# Designing a minibinder for a Reichenbachiellaceae response regulator receiver domain-containing protein

Target sequence: METLTAEERAERRAARRAARQAARVEKEYTILYVDDEMPNLRGFKSTFRRLYNVHTALGPQEALEVIKKEKIDLIVTDHRMPHMSGVELLKDVFSSHPEMKRMILSGFIKRADLYETIGDFGIHDFVTKPWDFDDLNAIFQRILTTDAEVKDFSKLG

Starting minibinder: MRTVTPEERAEFLAALAEFRRYMDSSDRRDQRRADAALRKMIHLNNRFIGTAGGRERRRLYREAMAQ

Here is the predicted structure of the unmutated complex.
Amino acid sequence: METLTAEERAERRAARRAARQAARVEKEYTILYVDDEMPNLRGFKSTFRRLYNVHTALGPQEALEVIKKEKIDLIVTDHRMPHMSGVELLKDVFSSHPEMKRMILSGFIKRADLYETIGDFGIHDFVTKPWDFDDLNAIFQRILTTDAEVKDFSKLG
Amino acid sequence: MRTVTPEERAEFLAALAEFRRYMDSSDRRDQRRADAALRKMIHLNNRFIGTAGGRERRRLYREAMAQ
Repeated sequence: METLTAEERAERRAARRAARQAARVEKEYTILYVDDEMPNLRGFKSTFRRLYNVHTALGPQEALEVIKKEKIDLIVTDHRMPHMSGVELLKDVFSSHPEMKRMILSGFIKRADLYETIGDFGIHDFVTKPWDFDDLNAIFQRILTTDAEVKDFSKLG
Repeated sequence: MRTVTPEERAEFLAALAEFRRYMDSSDRRDQRRADAALRKMIHLNNRFIGTAGGRERRRLYREAMAQ
């Protein structure tokens, strides 16, 4: 009867850790999180940096600078920010980077106003705060792995 | 660019009607229904609405809200 030595068990654990790390690197998408409050940026990055390549931006101006320098797969933005709302930021992103996935994560936004504003360029989802890791990550995975296209409804009928 | 099928349009309008029904209620169950309807409209929008389609969606929405 053959059993694994302690060295062989350690090698298997190390190989599994390396495989998980390599799979995360190979599978990682890049998420940009935009919020005008530093604690929110830190909390989001701390939560998600093991699963994604995470960039943060302290407001819309910094977000636009990051987008010039980095390939971003999904932008996630708070709505209530000084000088430019999250919806206004996502409109600019759609104009310059229509392939980038777009999402709102906010403590408050009026539902009718969200639909009217977003309808001009489209968003991929919205989530109200507070958020749960498993729920939010499931949304990220769905958005990032789906090849959804923005289409023109003006041709209905 | 792909156009919307009659079935997809009906699905969008059904979600809009559901949203309209519950969006102004103070009842938490109705608010959850309104949120689900809005999310469905957004997901359909994501698949099939571009910039030009935004005016048509707003027209349908405003017509429903005027009822």

All structures and changes in binding described here are computed predictions, not measurements.

## Candidate 1

The starting binder has no reliably modelled placement on the target, so its contacts are unknown. What follows from R39H in its helix 2, I49V in a loop and G53E in helix 3?

Result: Predicted binding is about the same. The placement remains uncertain, and the start stays the running best.

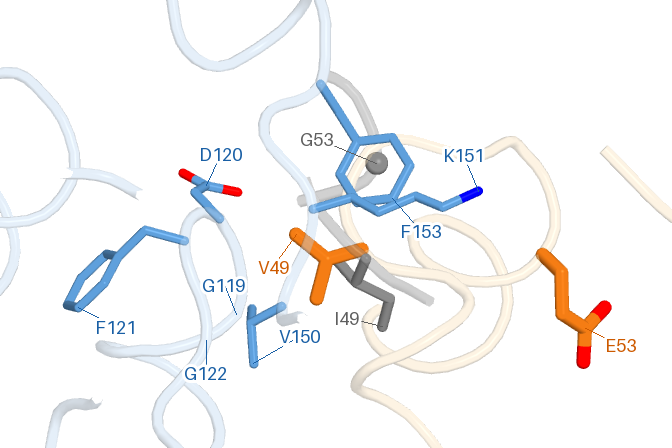
Binder edits I49V and G53E (old side chains gray, new ones orange), with target residues including D120, F121 and F153 in blue. Dashes in these pictures mark polar contacts in a single prediction; some don't hold up in repeat predictions, and the text doesn't count them.

## Candidate 2

Still without known contacts, how does the binder respond to T51S in a loop and R58L in helix 3?

Result: It is neither a better nor a poorer predicted binder. No dependable interface emerges, and neither edit is kept.

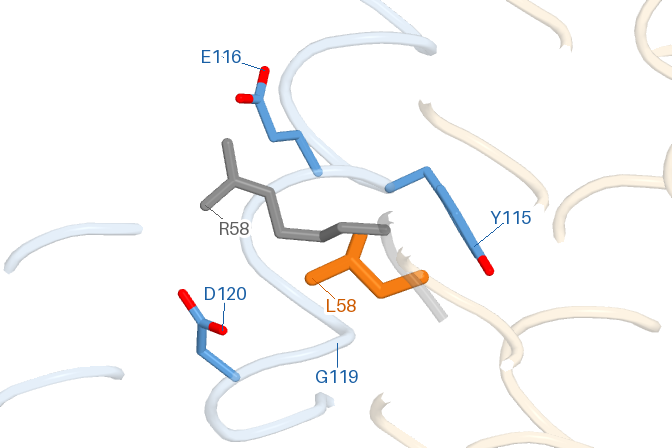
R58L with target Y115, E116 and D120.

## Candidate 3

What if R58L is paired instead with L38I, which moves a side-chain branch closer to the backbone of helix 2? Neither old residue has a known partner.

Result: Again, the prediction hardly changes and the placement is unresolved. The start remains the running best.

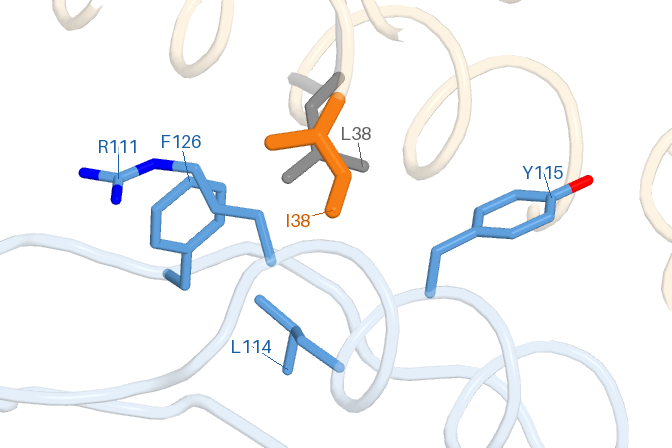
L38I with target R111, Y115 and F126.

## Candidate 4

M1Y and R39W put aromatic rings at the binder's N-terminus and in helix 2, where contacts are likewise unknown. How does this candidate fare?

Result: It is a poorer predicted binder and is dropped. With no trustworthy complex, contacts cannot explain why.

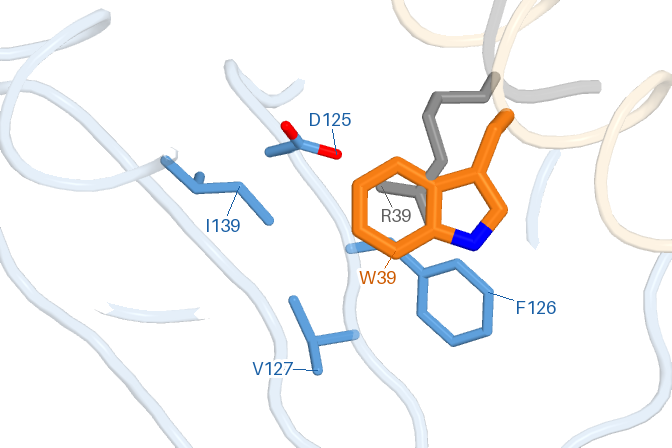
R39W with target D125, F126 and I139.

## Candidate 5

F12I shrinks a hydrophobic side chain in helix 1, and I42E makes one in helix 2 acidic. Neither has established contacts. What happens?

Result: The pair makes a poorer predicted binder, still of uncertain placement, and is discarded. A charge may be costly at position 42, but that edit is not tested alone.

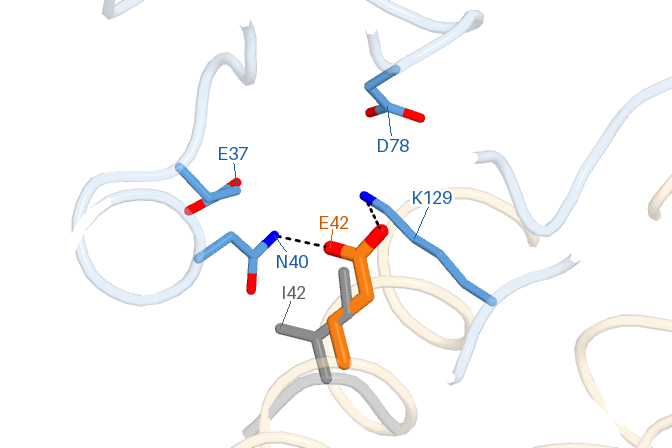
I42E with target E37, N40, D78 and K129, the old binder overlaid on the new pose.

## Candidate 6

F19L replaces a ring in helix 1 with leucine, and M23E adds an acid to the following loop. With no contacts known for either old residue, what would you expect?

Result: This is a better predicted binder and becomes the running best. It now has a credible placement, with L19 against target R111 and E23 hydrogen-bonded to that arginine's backbone. A compact hydrophobic group and an acid plausibly suit arginine's long chain and positive charge, though their contributions cannot be separated.

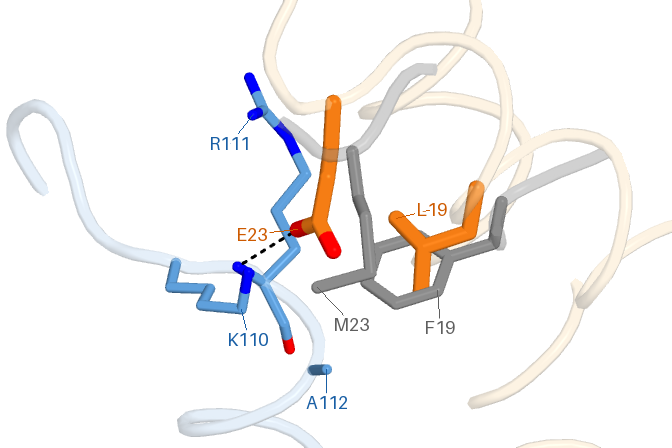
M23E and F19L with target K110, R111 and A112, the old binder overlaid on the new pose.

## Candidate 7

Binder Q31, in helix 2, hydrogen-bonds to target R111, while R58 forms a salt bridge with target D120. What do Q31T and R58L do?

Result: Predicted binding stays roughly level, and the edits are not kept. T31 only grazes R111, and L58 has no lasting partner. Gains elsewhere may compensate, including a salt bridge from binder E23 to R111 and packing of binder I49 against target F121.

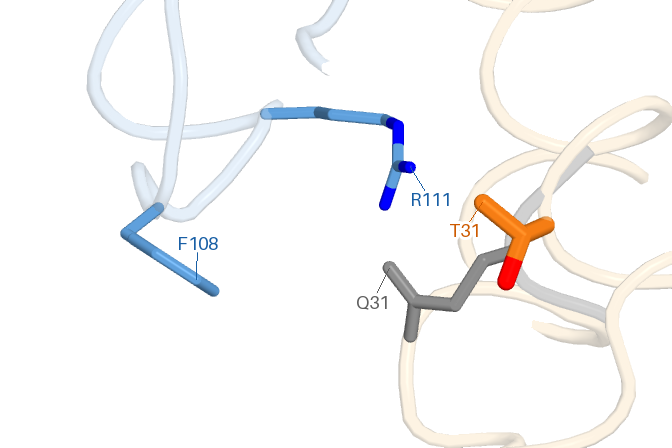
Q31T with target F108 and R111.

## Candidate 8

The binder's loop residue D24 forms a salt bridge with target K110, and L38 rests against target R111, Y115 and F126. What comes of D24Q with L38V?

Result: A far poorer predicted binder, with no dependable placement, so it is dropped. Removing the charge and shortening the leucine could each loosen the fit.

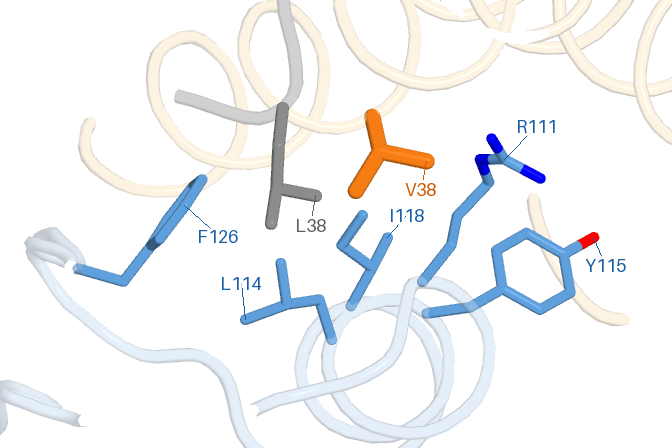
L38V with target R111, L114, Y115, I118 and F126.

## Candidate 9

Binder H43, in helix 2, hydrogen-bonds to target D125 and the backbone of H124. Binder R57, in helix 3, hydrogen-bonds to target Y115 and pairs with D120. How do H43F and R57L compare?

Result: They give a better predicted binder, the new running best. F43 lies against D125, and L57 just brushes Y115. Binder N45 now hydrogen-bonds to Y115, while binder I49 meets target F121 and forms a backbone-to-backbone hydrogen bond with F153. These neighboring gains may outweigh the lost polar contacts.

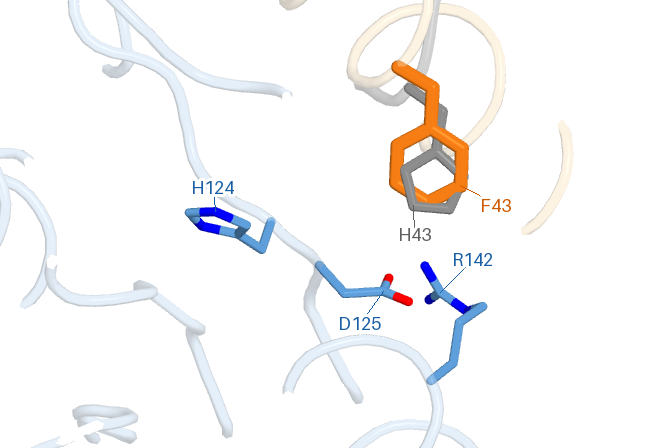
H43F with target H124, D125 and R142.

## Candidate 10

Binder Q31 hydrogen-bonds to target R111. Binder R39 lies along the target's strand, forming a salt bridge with D125 and a hydrogen bond to the backbone of F126. What is the effect of Q31M and R39K?

Result: The candidate is a better predicted binder, and both edits carry forward. K39 preserves arginine's contacts, M31 scarcely reaches R111, and the backbone of binder E23 gains a hydrogen bond to R111. These small changes do not clearly explain the improvement.

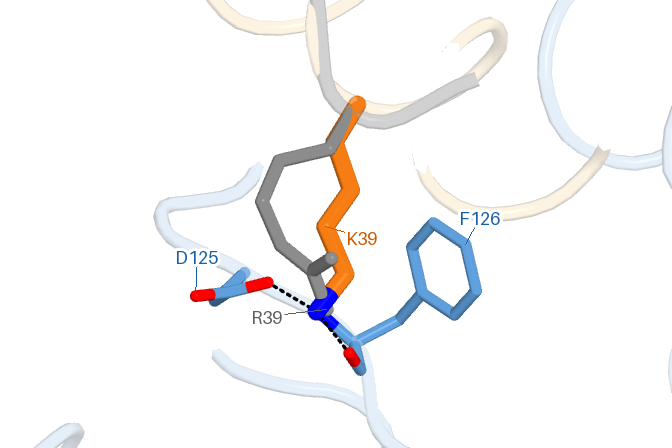
R39K with target D125 and F126.

## Candidate 11

Binder L19 and helix 2 residue A34 both nestle against target R111, while loop residue G50 skims target D152 and S154. What about L19Y, A34D and G50M?

Result: Together they yield a poorer predicted binder and are set aside. M50 packs against D152, but Y19 and D34 hold no stable contacts, and binder L38 also leaves R111. Lost nonpolar packing around that arginine is a likely cost.

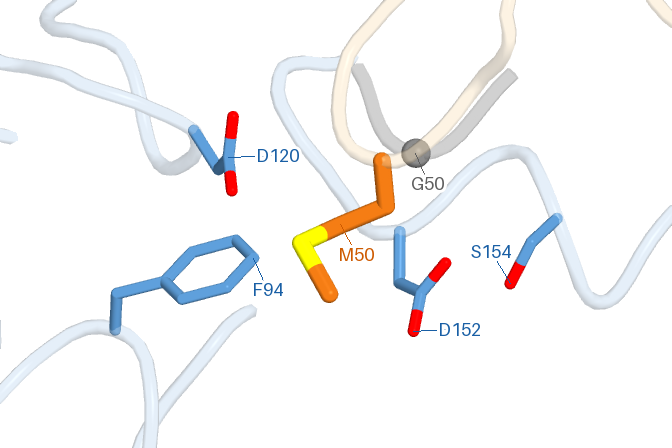
G50M with target F94, D120, D152 and S154.

## Candidate 12

Binder A34 touches target R111, and N46, in helix 2, hydrogen-bonds to the backbone of target I123. Binder I49 sits among target D120, F121, K151 and D152 and bonds to the F153 backbone. How do A34E, N46H and I49Y fare?

Result: This is a much poorer predicted binder, and it is not kept. The binder shifts. E34 still touches R111, but H46 bonds to the backbones of target D120 and G122 instead, Y49 retains only D120, and binder K39 loses its bond to F126. The larger side chains may not fit the original arrangement.

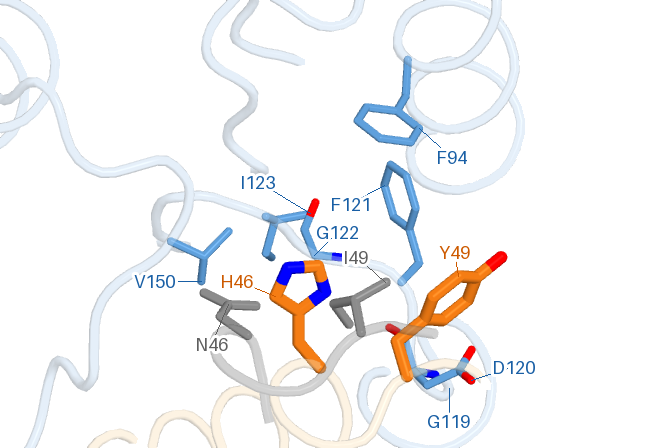
I49Y and N46H with target D120, F121, G122, I123 and V150.

## Candidate 13

Binder L19 contacts target R111, and N45, in helix 2, hydrogen-bonds to target Y115 and the backbone of G119. What follows from L19G and N45L?

Result: The binder can no longer be placed reliably and is a far poorer predicted binder, so both edits are discarded. Glycine removes packing and can destabilize a helix, while leucine cannot make asparagine's side-chain hydrogen bonds. Either could matter.

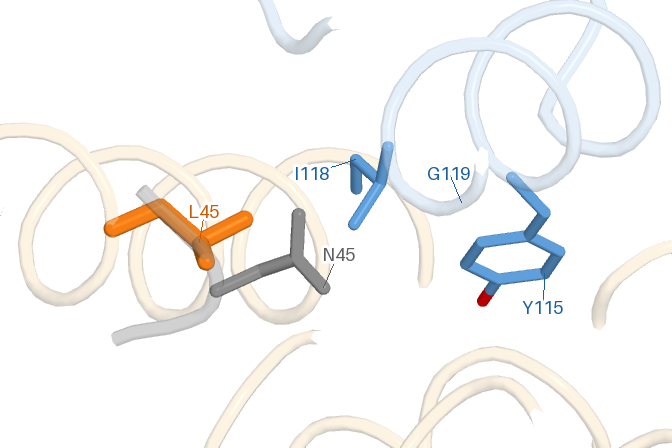
N45L with target Y115, I118 and G119.

## Candidate 14

Binder E23 bonds through its backbone to target R111, K39 engages target D125 and F126, and I49 packs by target D120 and F121. What happens with E23R, K39L and I49F?

Result: A far poorer predicted binder emerges, with its placement in doubt, and the running best stands. Possible causes are a positive charge near target K110 and R111, the lost partner for D125, and crowding at binder position 49.

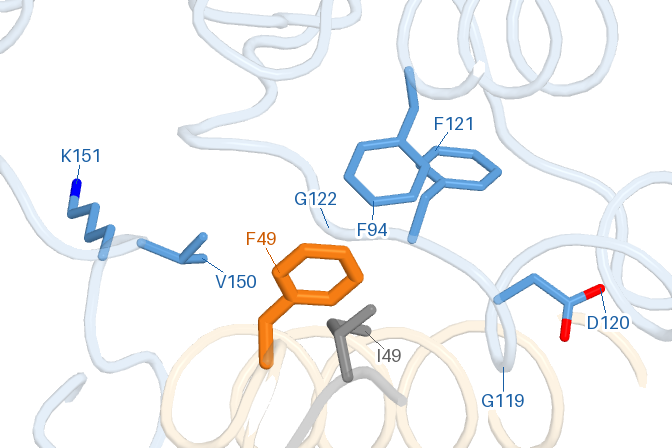
I49F with target F94, D120, F121 and K151.

## Candidate 15

Binder V4, near the N-terminus, has no consistent target contact. E23 bonds to target R111, and K39 to target D125 and F126. What do V4L, E23D and K39R bring?

Result: They make a better predicted binder and carry forward. L4 stays clear of the target, and the restored R39 matches lysine's contacts. D23 packs against target K110 and R111, forms a salt bridge with R111, and hydrogen-bonds to the R111 and A112 backbones. Binder D24 also pairs with K110. The shorter acid probably fits this spot more closely, although no candidate isolates it.

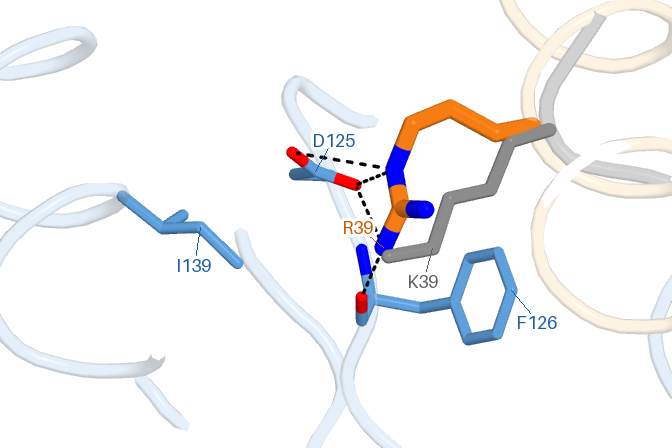
K39R with target D125, F126 and I139.

## Candidate 16

Binder D23 and D24 form salt bridges with target R111 and K110, respectively. How does the design respond to D23W and D24Y?

Result: It becomes a much poorer predicted binder, and the edits are dropped. W23 only brushes target A112, and Y24 finds no stable partner. Neutral rings apparently cannot replace the acids' charge pairing and hydrogen bonds.

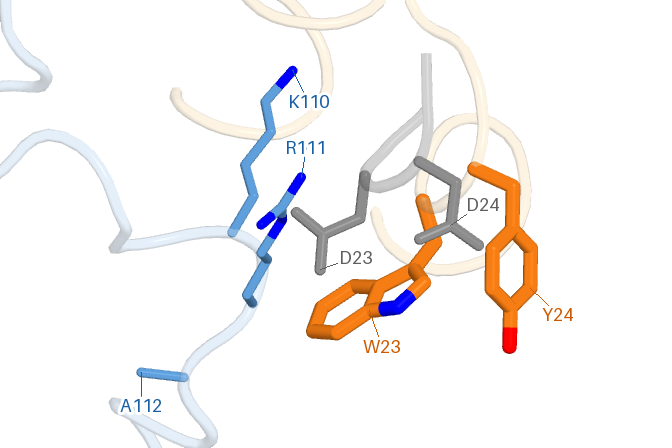
D23W and D24Y with target K110, R111 and A112.

## Candidate 17

Binder L38 packs against target R111, Y115 and F126, F43 lies against target D125, and N46 bonds to the target's I123 backbone. What is the outcome of L38M, F43R and N46R?

Result: This candidate is a far poorer predicted binder and is not kept. M38 adds target L114 to its contacts, and R46 keeps the I123 bond while pairing with target E149. However, R43 loses touch with the target, and binder N45 loses its bonds to the G119 and F121 backbones. Those losses may outweigh the additions.

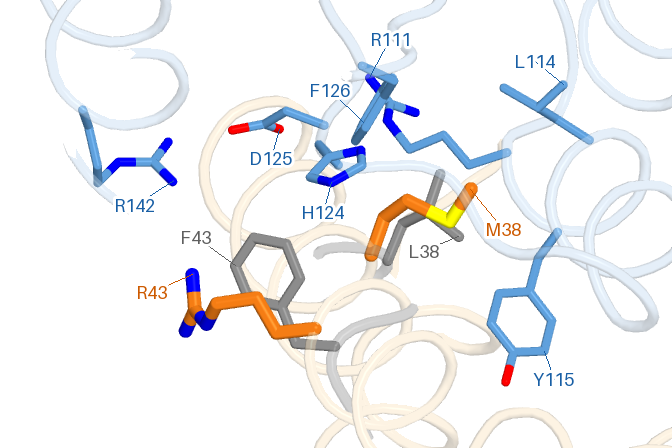
L38M and F43R with target R111, L114, Y115, D125 and F126.

## The overall best design

Candidate 15 is the overall best, a far better predicted binder than the start, with a confidently modelled interface. Its net edits are V4L, F19L, M23D, Q31M, H43F and R57L.

Final sequence: MRTLTPEERAEFLAALAELRRYDDSSDRRDMRRADAALRKMIFLNNRFIGTAGGRELRRLYREAMAQ

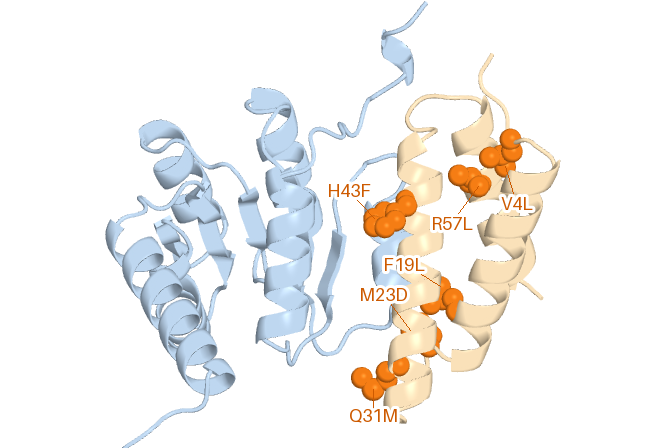
The final complex, with the target pale blue, the binder pale orange and side chains that differ from the start as orange spheres.

## What this target wants from a binder

Because edits came in groups, these preferences are inferences. At target K110 and R111, the predictions favor short acids at binder positions 23 and 24, with compact nonpolar L19 and A34 alongside. Binder D35 also pairs with R111.

Binder helix 2 carries the middle of the modelled interface. Hydrophobic L38, M41 and I42 cover target Y115, I118, I123 and F126. Against target D125, the predictions favor arginine or lysine at position 39 and phenylalanine at 43. Binder N45 and N46 supply small polar side chains that bond to the target backbone at G119, F121 and I123.

Beyond that helix, the predictions favor keeping isoleucine at binder position 49, beside target F121. Binder R58 pairs with target D120 but appears more replaceable, and Y61 rests against target Y115 and E116.

The predictions argue against combinations that remove the acids at binder positions 23 and 24, the positive charge at 39 or the asparagines at 45 and 46, as well as those that shorten L38, put tyrosine or glycine at 19, or put an aromatic ring at 49.